# Side-chain swaps in a helical minibinder against Gp37

The surface that the binder covered on the Gp37 protein of Flavobterium combined part of a helix, neighbouring strands and a long loop. Acidic side chains were scattered across it, while the loop also carried a tryptophan, a tyrosine and two consecutive prolines.

Target sequence: MKQSIEEQILEKTINHLTHHTTAQYIDEDWGQLSDYGQNPPVKWFCILIDISAANYSDIGRDRKECPANRQQGTGIFTFTIADLKLTNSSAKAPALQKEKSRSIHAYKEMVHEALQGFAPTETTGGFVRTGMRKIKRDDGIQQYQITYTLGLNNV

The minibinder had 67 residues, arranged as two helices joined by a loop.

Starting sequence: DVSEFELEAEFRSAFHQRMFEVFQIARRVFRARFRKSGPTSEADRREFRKQFRKFIRRLFRAFRKQQ

In silico complex, binder last:
């Protein structure tokens, strides 16, 4: 049975991020941060991957492939990076806060260093960052969405 | 000498850990049932999330009753 290109990209990208970041949970986006209220089923800091869109154009036929009409395209991938903010406005518990926290901006940079130019499969180009957006929340979770494009060849 | 803050944090951590474990198990079961169909469709993910949200609310109520 042949794995889809999306499954291949997800598997390789998750594996790559696992080996090149300190993220505690890396997965496809199943709504973990939006659908479960105050109890997201994640570990912190986390990376969630969404295959957001793709466009395609035809490049010709190859009778050895299924389907025989081959295409090239560009996939749009959204990487959500989230961490639970620990706020300490009191000197009474400084050690607990200091030992556990890196800035989410450090995590964003770590992820970008791992992703930019990374080619998940032999039929893809490398990821190229195209955008960043902060997602405002009122529950102590810091969340950013970083958008990448990925070239798709002979799919 | 456990503070109320530490005790509350411990309860939240235990529930969160259980919810995470249940989510991972449910996700693996869901994917195994649909592995041969290729990528999970948007409709399938929506139905999974709907069913899983109902299950998690029941689990949370049960966890609270055991307190």
């Amino acid at each position: 049975m042949k794995q889809s290109i999306e499954e291949q990209i997800l598997e390789k990208t998750i594996n790559h991020l696992t080996h090149h970041t300190t993220a505690q949970y890396i997965d496809e986006d199943w709504g973990q941060l939006s659908d479960y209220g105050q109890n997201p089923p994640v570990k912190w800091f986390c990376i969630l991957i969404d295959i957001s869109a793709a466009n395609y154009s035809d490049i010709g036929r190859d009778r050895k492939e299924c389907p025989a009409n081959r295409q090239q395209g560009t996939g749009i991938f959204t990487f959500t990076i989230a961490d639970l903010k620990l706020t300490n406005s009191s000197a009474k518990a400084p050690a607990l806060q200091k030992e556990k926290s890196r800035s989410i901006h450090a995590y964003k940079e770590m992820v970008h260093e791992a992703l930019q130019g990374f080619a998940p499969t032999e039929t893809t180009g490398g990821f190229v960052r195209t955008g960043m957006r902060k997602i405002k929340r009122d529950d102590g979770i810091q969340q950013y969405q970083i958008t990448y494009t990925l070239g798709l060849n002979n799919v | 000498d456990v503070s109320e803050f530490e005790l509350e944090a411990e309860f939240r951590s235990a529930f969160h850990q259980r919810m995470f474990e249940v989510f991972q198990i449910a996700r693996r079961v869901f994917r195994a049932r649909f592995r041969k169909s290729g990528p999970t469709s948007e409709a399938d993910r929506r139905e999974f999330r709907k069913q899983f949200r109902k299950f998690i609310r029941r689990l949370f109520r049960a966890f609270r009753k055991q307190q």

All structures and changes in binding described here came from computational prediction, and none was measured experimentally. Each variant was made from the best design so far, called the incumbent, and compared with it. Swaps always refer to binder residues. The starting design had no reliably predicted position on the target.

## Variant 1: R27M + F48V + R53Y

R27M + F48V + R53Y ranked lower than the starting design. The swaps removed a positive charge from each helix and shrank an aromatic side chain in the second. Neither design docked convincingly, so contacts could not explain the difference.

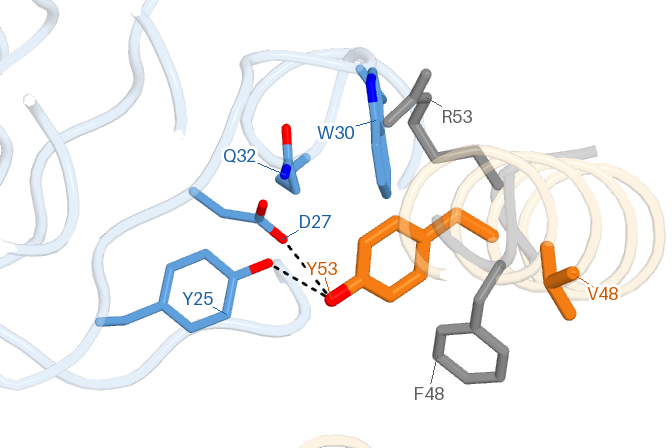
R53Y and F48V near target Tyr25, Asp27, Trp30 and Gln32, with the old binder laid onto the new pose; in close-ups, old side chains are gray, new ones orange and target residues blue. The close-ups each come from a single predicted structure, whose polar contacts are dashed; only those that persist from model to model count as bonds in the text.

## Variant 2: Q24R + F30P

The predicted effect of Q24R + F30P was negative. Both swaps lay in the first helix, and the binding mode remained uncertain. Proline lacks the backbone NH that a helix uses for hydrogen bonding, making it a plausible liability, though it was not tested alone.

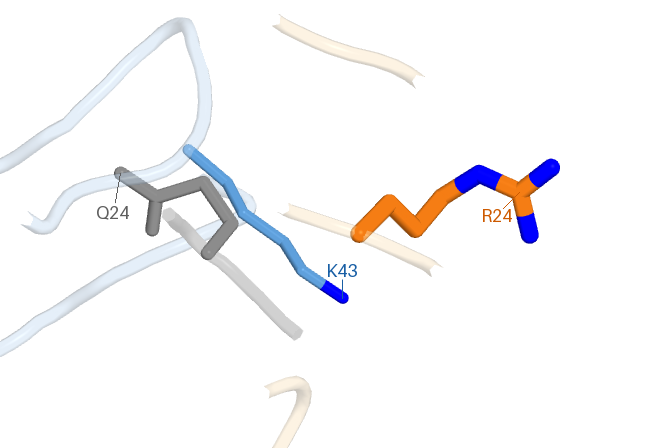
Q24R beside target Lys43, with the old binder laid onto the new pose.

## Variant 3: R27Q + G38D

R27Q + G38D was expected to reduce affinity. It neutralized an arginine in the first helix and replaced a flexible loop glycine with an acid. A less positive binder might suit an acidic surface poorly, but there was no dependable complex to support that inference.

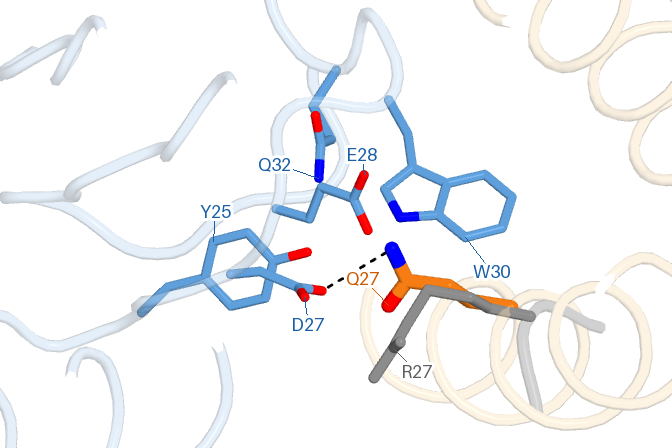
R27Q with target Tyr25, Asp27, Glu28, Trp30 and Gln32.

## Variant 4: R27F + R53I

With R27F + R53I, the design ranked lower. An arginine on each helix became hydrophobic, giving up the capacity for salt bridges, and the binder still had no clear placement.

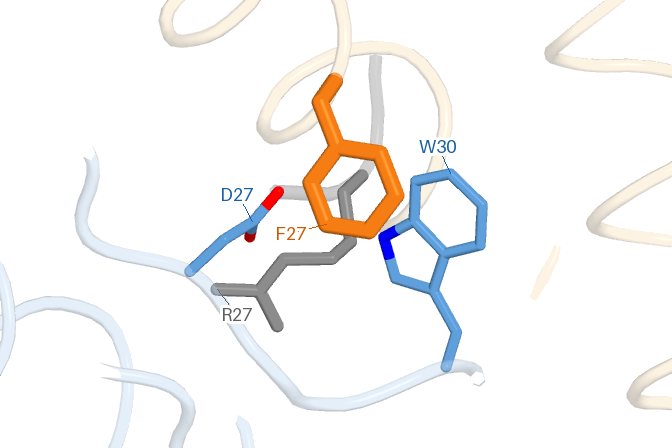
R27F near target Asp27 and Trp30, with the old binder superimposed on the new pose.

## Variant 5: R27V + K36V + F48I

R27V + K36V + F48I had a negative predicted effect. All three new residues were beta-branched, and valine in particular is a poor helix former. That may have mattered, although the modelled interface was too uncertain to show a cause.

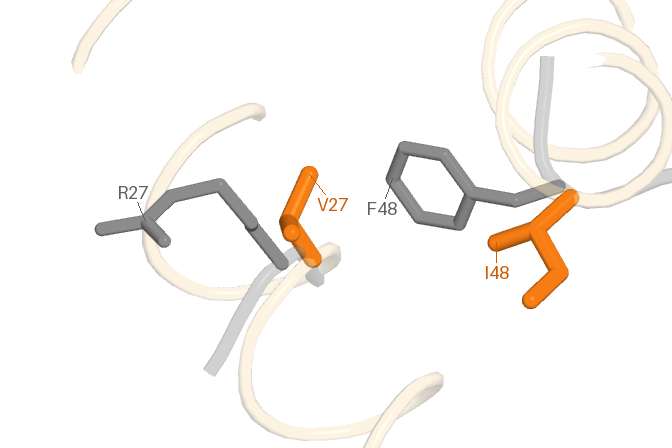
R27V and F48I, with the old binder laid onto the new pose and no target residue close enough to draw.

## Variant 6: F15Y + R45L + F52V

F15Y + R45L + F52V ranked below the incumbent. The first helix gained a hydroxyl group, while the second lost a charge and an aromatic ring. No trustworthy contacts were available to interpret.

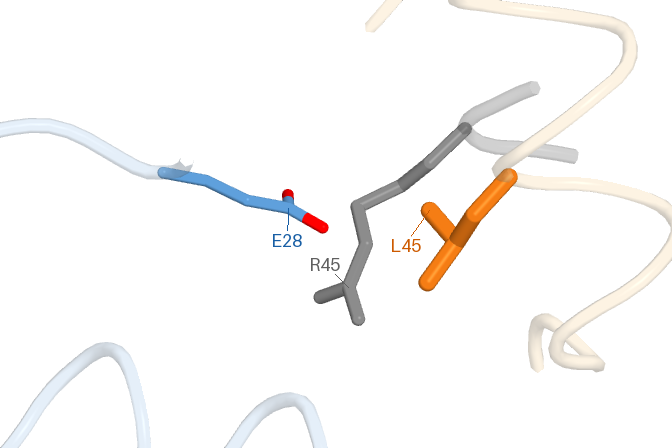
R45L near target Glu28, with the old binder overlaid on the new pose.

## Variant 7: R49Y + F52W

Reduced affinity was expected for R49Y + F52W. These swaps put large aromatic groups about one turn apart on the second helix, but the added ring surface did not settle the binder onto the target.

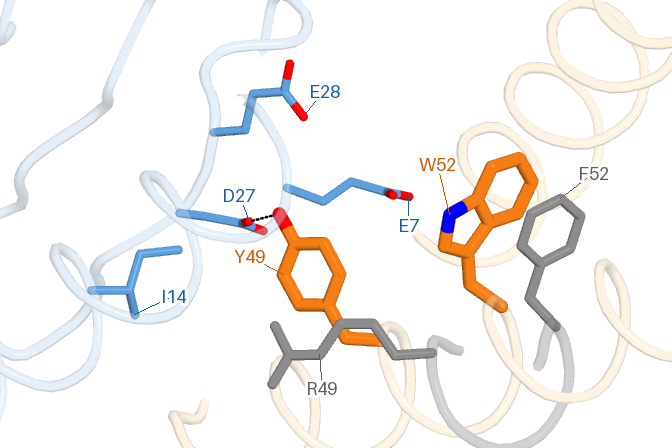
R49Y and F52W with target Glu7, Ile14, Asp27 and Glu28, the old binder laid onto the new pose.

## Variant 8: R31Q + R49G

R31Q + R49G ranked lower, leaving the starting design as the incumbent. Each helix lost a positive charge, and glycine may also have loosened the second. With docking still unresolved, either explanation was conjecture.

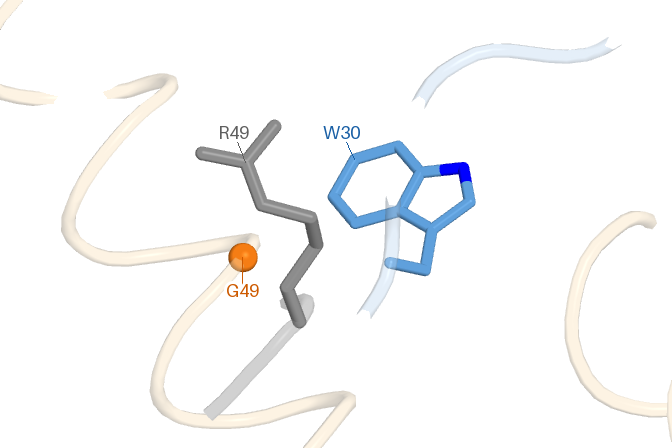
R49G near target Trp30, with the old binder superimposed on the new pose.

## Variant 9: M19F + G38P

M19F + G38P ranked higher, and both swaps were carried forward. The binder now adopted a well-defined position, with Phe19 of its first helix lying against target Tyr36 and Pro41. A rigid phenyl ring offers a flat face to aromatic and proline rings, which a flexible methionine cannot.

Binder Pro38 made no consistent contact with the target, but may have stiffened the loop between the helices. The contacts suggested a role for Phe19 without separating the two contributions.

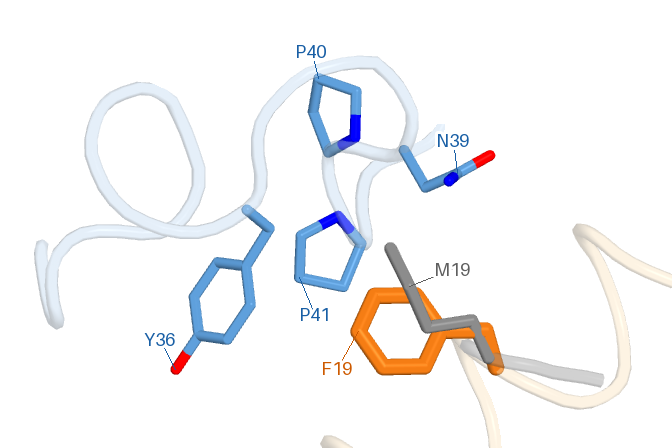
M19F with target Tyr36, Asn39, Pro40 and Pro41.

## Variant 10: H16F + R27I

The predicted effect of H16F + R27I was strongly negative, and the variant was dropped. In the incumbent's first helix, His16 had hydrogen-bonded to the backbone of target Val42, while Arg27 had formed a salt bridge with target Asp27 and rested against target Trp30.

Neither hydrophobic replacement could supply those polar interactions, and the binder lost its defined placement. Directional contacts probably helped hold the helix in register, although the damage could not be divided between the swaps.

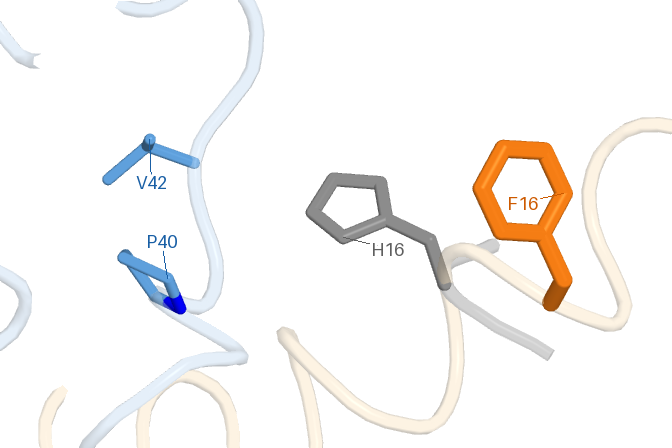
H16F near target Pro40 and Val42, with the variant laid onto the earlier design's pose.

## Variant 11: E42L + R49K

E42L + R49K was expected to enhance affinity and became the incumbent. In the second helix, Glu42 had made no lasting contact, whereas Leu42 packed against target Ile51 and Ala53, matching a nonpolar side chain to a nonpolar patch of strand.

Binder Arg49 had hydrogen-bonded to target Ser34 and paired with Asp35. Lys49 used a different part of the target: it formed salt bridges with Glu28 and Asp50, hydrogen-bonded to the Asp29 backbone and lay against Glu28 and Trp30. Its compact charged tip plausibly suited this acidic site. Elsewhere, binder Arg31 gained a salt bridge to target Glu7, and binder Arg45 to target Glu7 and Glu28, so the benefit may have reflected a broader adjustment of the interface.

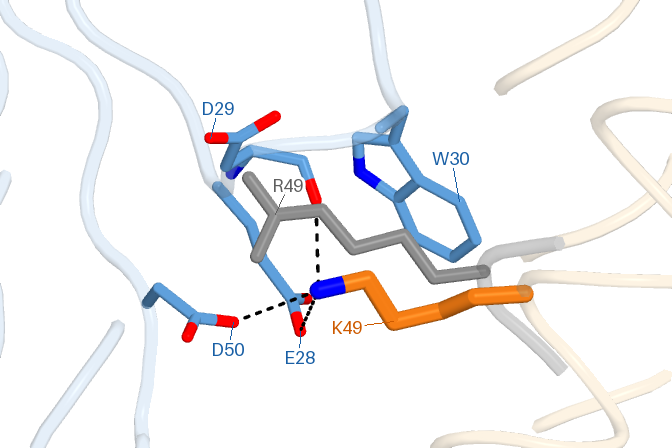
R49K with target Glu28, Asp29, Trp30 and Asp50, the old binder laid onto the new pose.

## Variant 12: I25E + F55E + F60Y

I25E + F55E + F60Y had a positive predicted effect, and all three swaps were kept. Phe60, late in the binder's second helix, had packed against target Tyr36 and Asn39. Tyr60 preserved that packing and added hydrogen bonds to Asn39 and the Tyr36 backbone, illustrating how tyrosine can serve where a ring borders polar groups.

Binder positions 25 and 55 had no persistent target partner before or after. Glutamate may have suited them better than hydrophobic residues, but no swap was isolated.

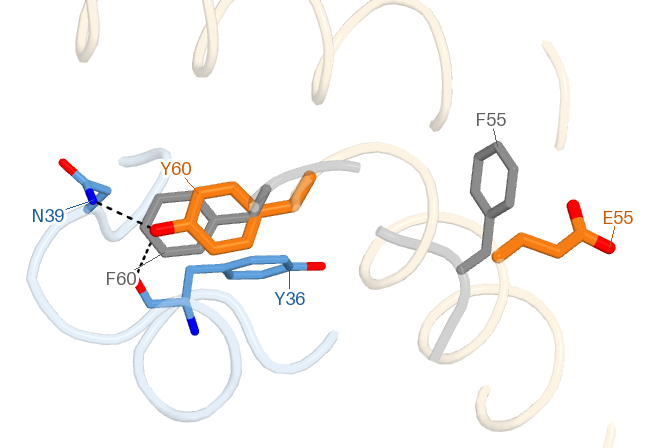
F60Y and F55E, shown with target Tyr36 and Asn39.

## Variant 13: F34R + R53Q

F34R + R53Q ranked higher and took over as incumbent. Near the end of the first helix, Phe34 had leaned on target Glu7, an uncharged ring against an acid. Arg34 formed salt bridges with target Glu7 and Glu28 and also reached Trp30.

In the second helix, Arg53 had packed against target Trp30 and Gly31, hydrogen-bonded to Ser34 and paired with Asp35; Gln53 only grazed Trp30 and Gly31. Binder Leu42, Arg45 and Ile56 also lost contact with target Ile51, Glu7 and Tyr36, respectively. Better charge matching at position 34 may have outweighed these losses, though the swaps were only tested together.

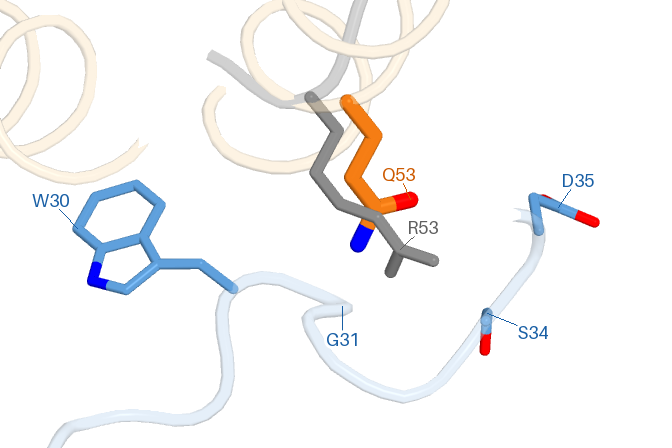
R53Q with target Trp30, Gly31, Ser34 and Asp35.

## Variant 14: R27M + R33A

R27M + R33A left the ranking essentially unchanged and was not adopted. Met27 retained the packing against target Trp30 but lost the salt bridge to Asp27. Binder Arg31 switched from target Glu7 to Asp27, and binder Arg45 picked up Glu7, which may have compensated. Position 33, also in the first helix, had no regular target contact in either form.

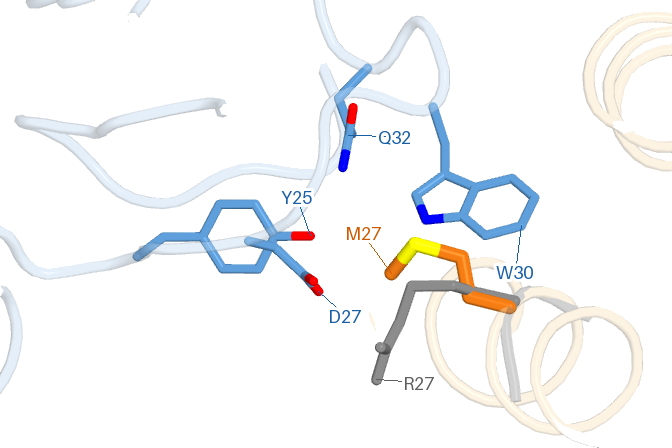
R27M with target Tyr25, Asp27, Trp30 and Gln32.

## Variant 15: R27M + R46Q

R27M + R46Q was expected to reduce affinity sharply, so the incumbent stayed. Met27 again kept its contact with target Trp30, and binder Arg31 again moved from target Glu7 to Asp27. In the second helix, Arg46 had hydrogen-bonded to the backbone of target Ser52, whereas the shorter Gln46 merely brushed Ile51. Binder Leu42 also lost its packing against target Ala54.

Because R27M had been tolerated in variant 14, R46Q was the likelier cause. By inference, the long arginine helped fasten this end of the helix to the target strand.

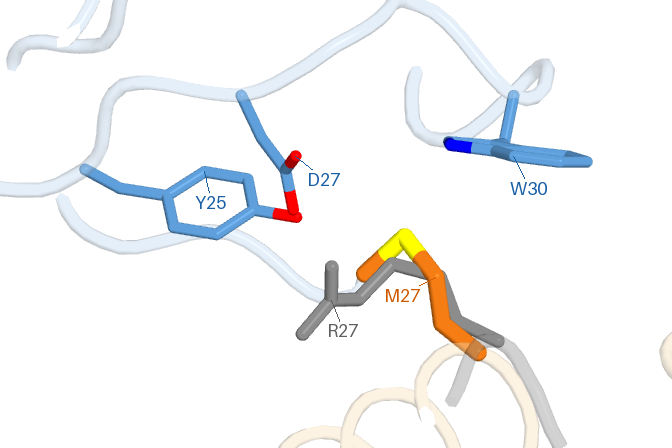
R27M with target Tyr25, Asp27 and Trp30.

## Variant 16: R27M + K36A + K54V

The predicted effect of R27M + K36A + K54V was neutral, and the incumbent was retained. Met27 still lay against target Trp30. Binder Arg31 left target Glu7 to take over the Asp27 salt bridge and touch Trp30, while binder Arg45 paired with Glu7. The binder's lysines had little to lose: Lys36 had only skimmed target Met1, and neither Lys54 nor the two replacements engaged the target consistently.

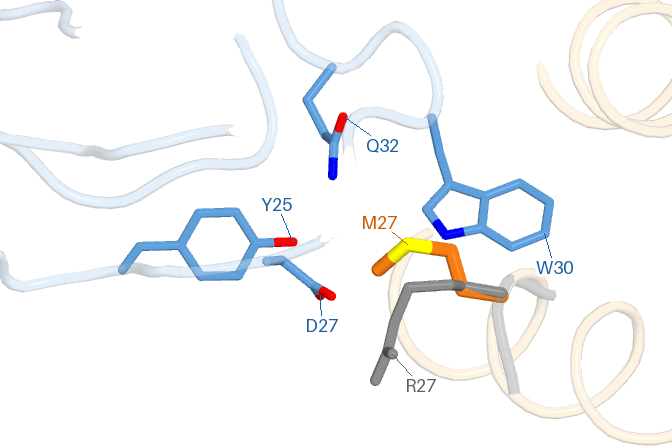
R27M beside target Tyr25, Asp27, Trp30 and Gln32.

## Variant 17: E4P + F15L

E4P + F15L ranked about level with the incumbent and was not kept. Leu15 gave up the packing of Phe15 against target Asn39, suggesting that this contact was peripheral, while binder Arg45 gained a salt bridge to target Glu7. Binder position 4 made no stable contact either way, and proline is generally easier to accommodate near the start of a helix than in its middle.

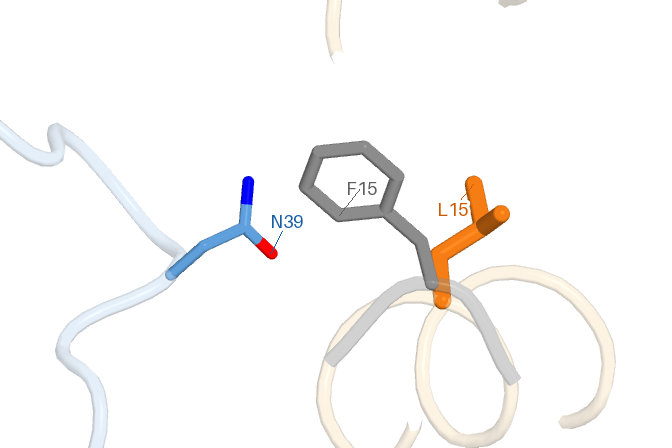
F15L beside target Asn39.

## The resulting design: M19F + I25E + F34R + G38P + E42L + R49K + R53Q + F55E + F60Y

Variant 13 was the best design overall. It ranked far higher than the start, and its interface was predicted with confidence.

Final sequence: DVSEFELEAEFRSAFHQRFFEVFQEARRVFRARRRKSPPTSLADRREFKKQFQKEIRRLYRAFRKQQ

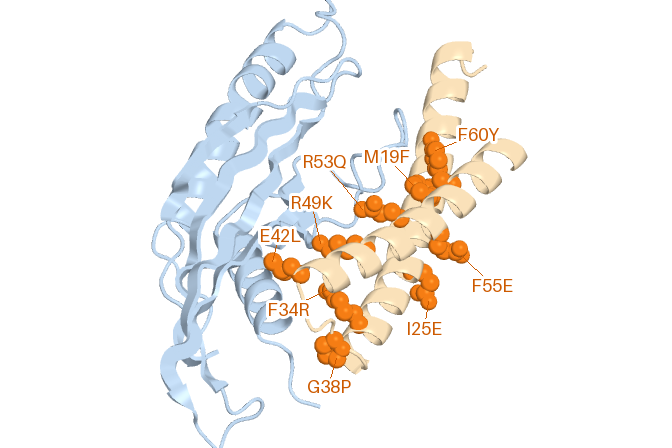
The whole final complex, with the target pale blue, the binder pale orange and side chains that differ from the start as orange spheres.

## What this target wanted from a binder

The predictions favored aromatic packing along the target's long loop. Binder Phe19, Phe20 and Phe23 gathered around target Pro41, while binder Phe23, Phe30, Phe48 and Phe52 surrounded target Trp30. Leucine at binder position 42 covered target Ala53 and Ala54.

They also favored positive side chains facing the target's acids: binder Arg31 and Arg34 at Glu7, binder Arg34, Arg45 and Lys49 at Glu28, binder Lys49 at Asp50, and binder Arg57 at Asp35. Hydrogen-bond donors suited the exposed target backbone, which binder His16 met at Pro40 and Val42, binder Arg46 at Ser52, and binder Tyr60 at Tyr36.

The changes most clearly disfavored were those that removed the polar side chain at binder position 16 or 46, although each came with a swap at position 27. No variant replacing Arg27 ranked higher, and methionine was tolerated there only in models where Arg31 took over target Asp27 and Arg45 paired with target Glu7. Proline or glycine in mid-helix was also best avoided, on general chemistry and the weaker evidence of variants with uncertain docking.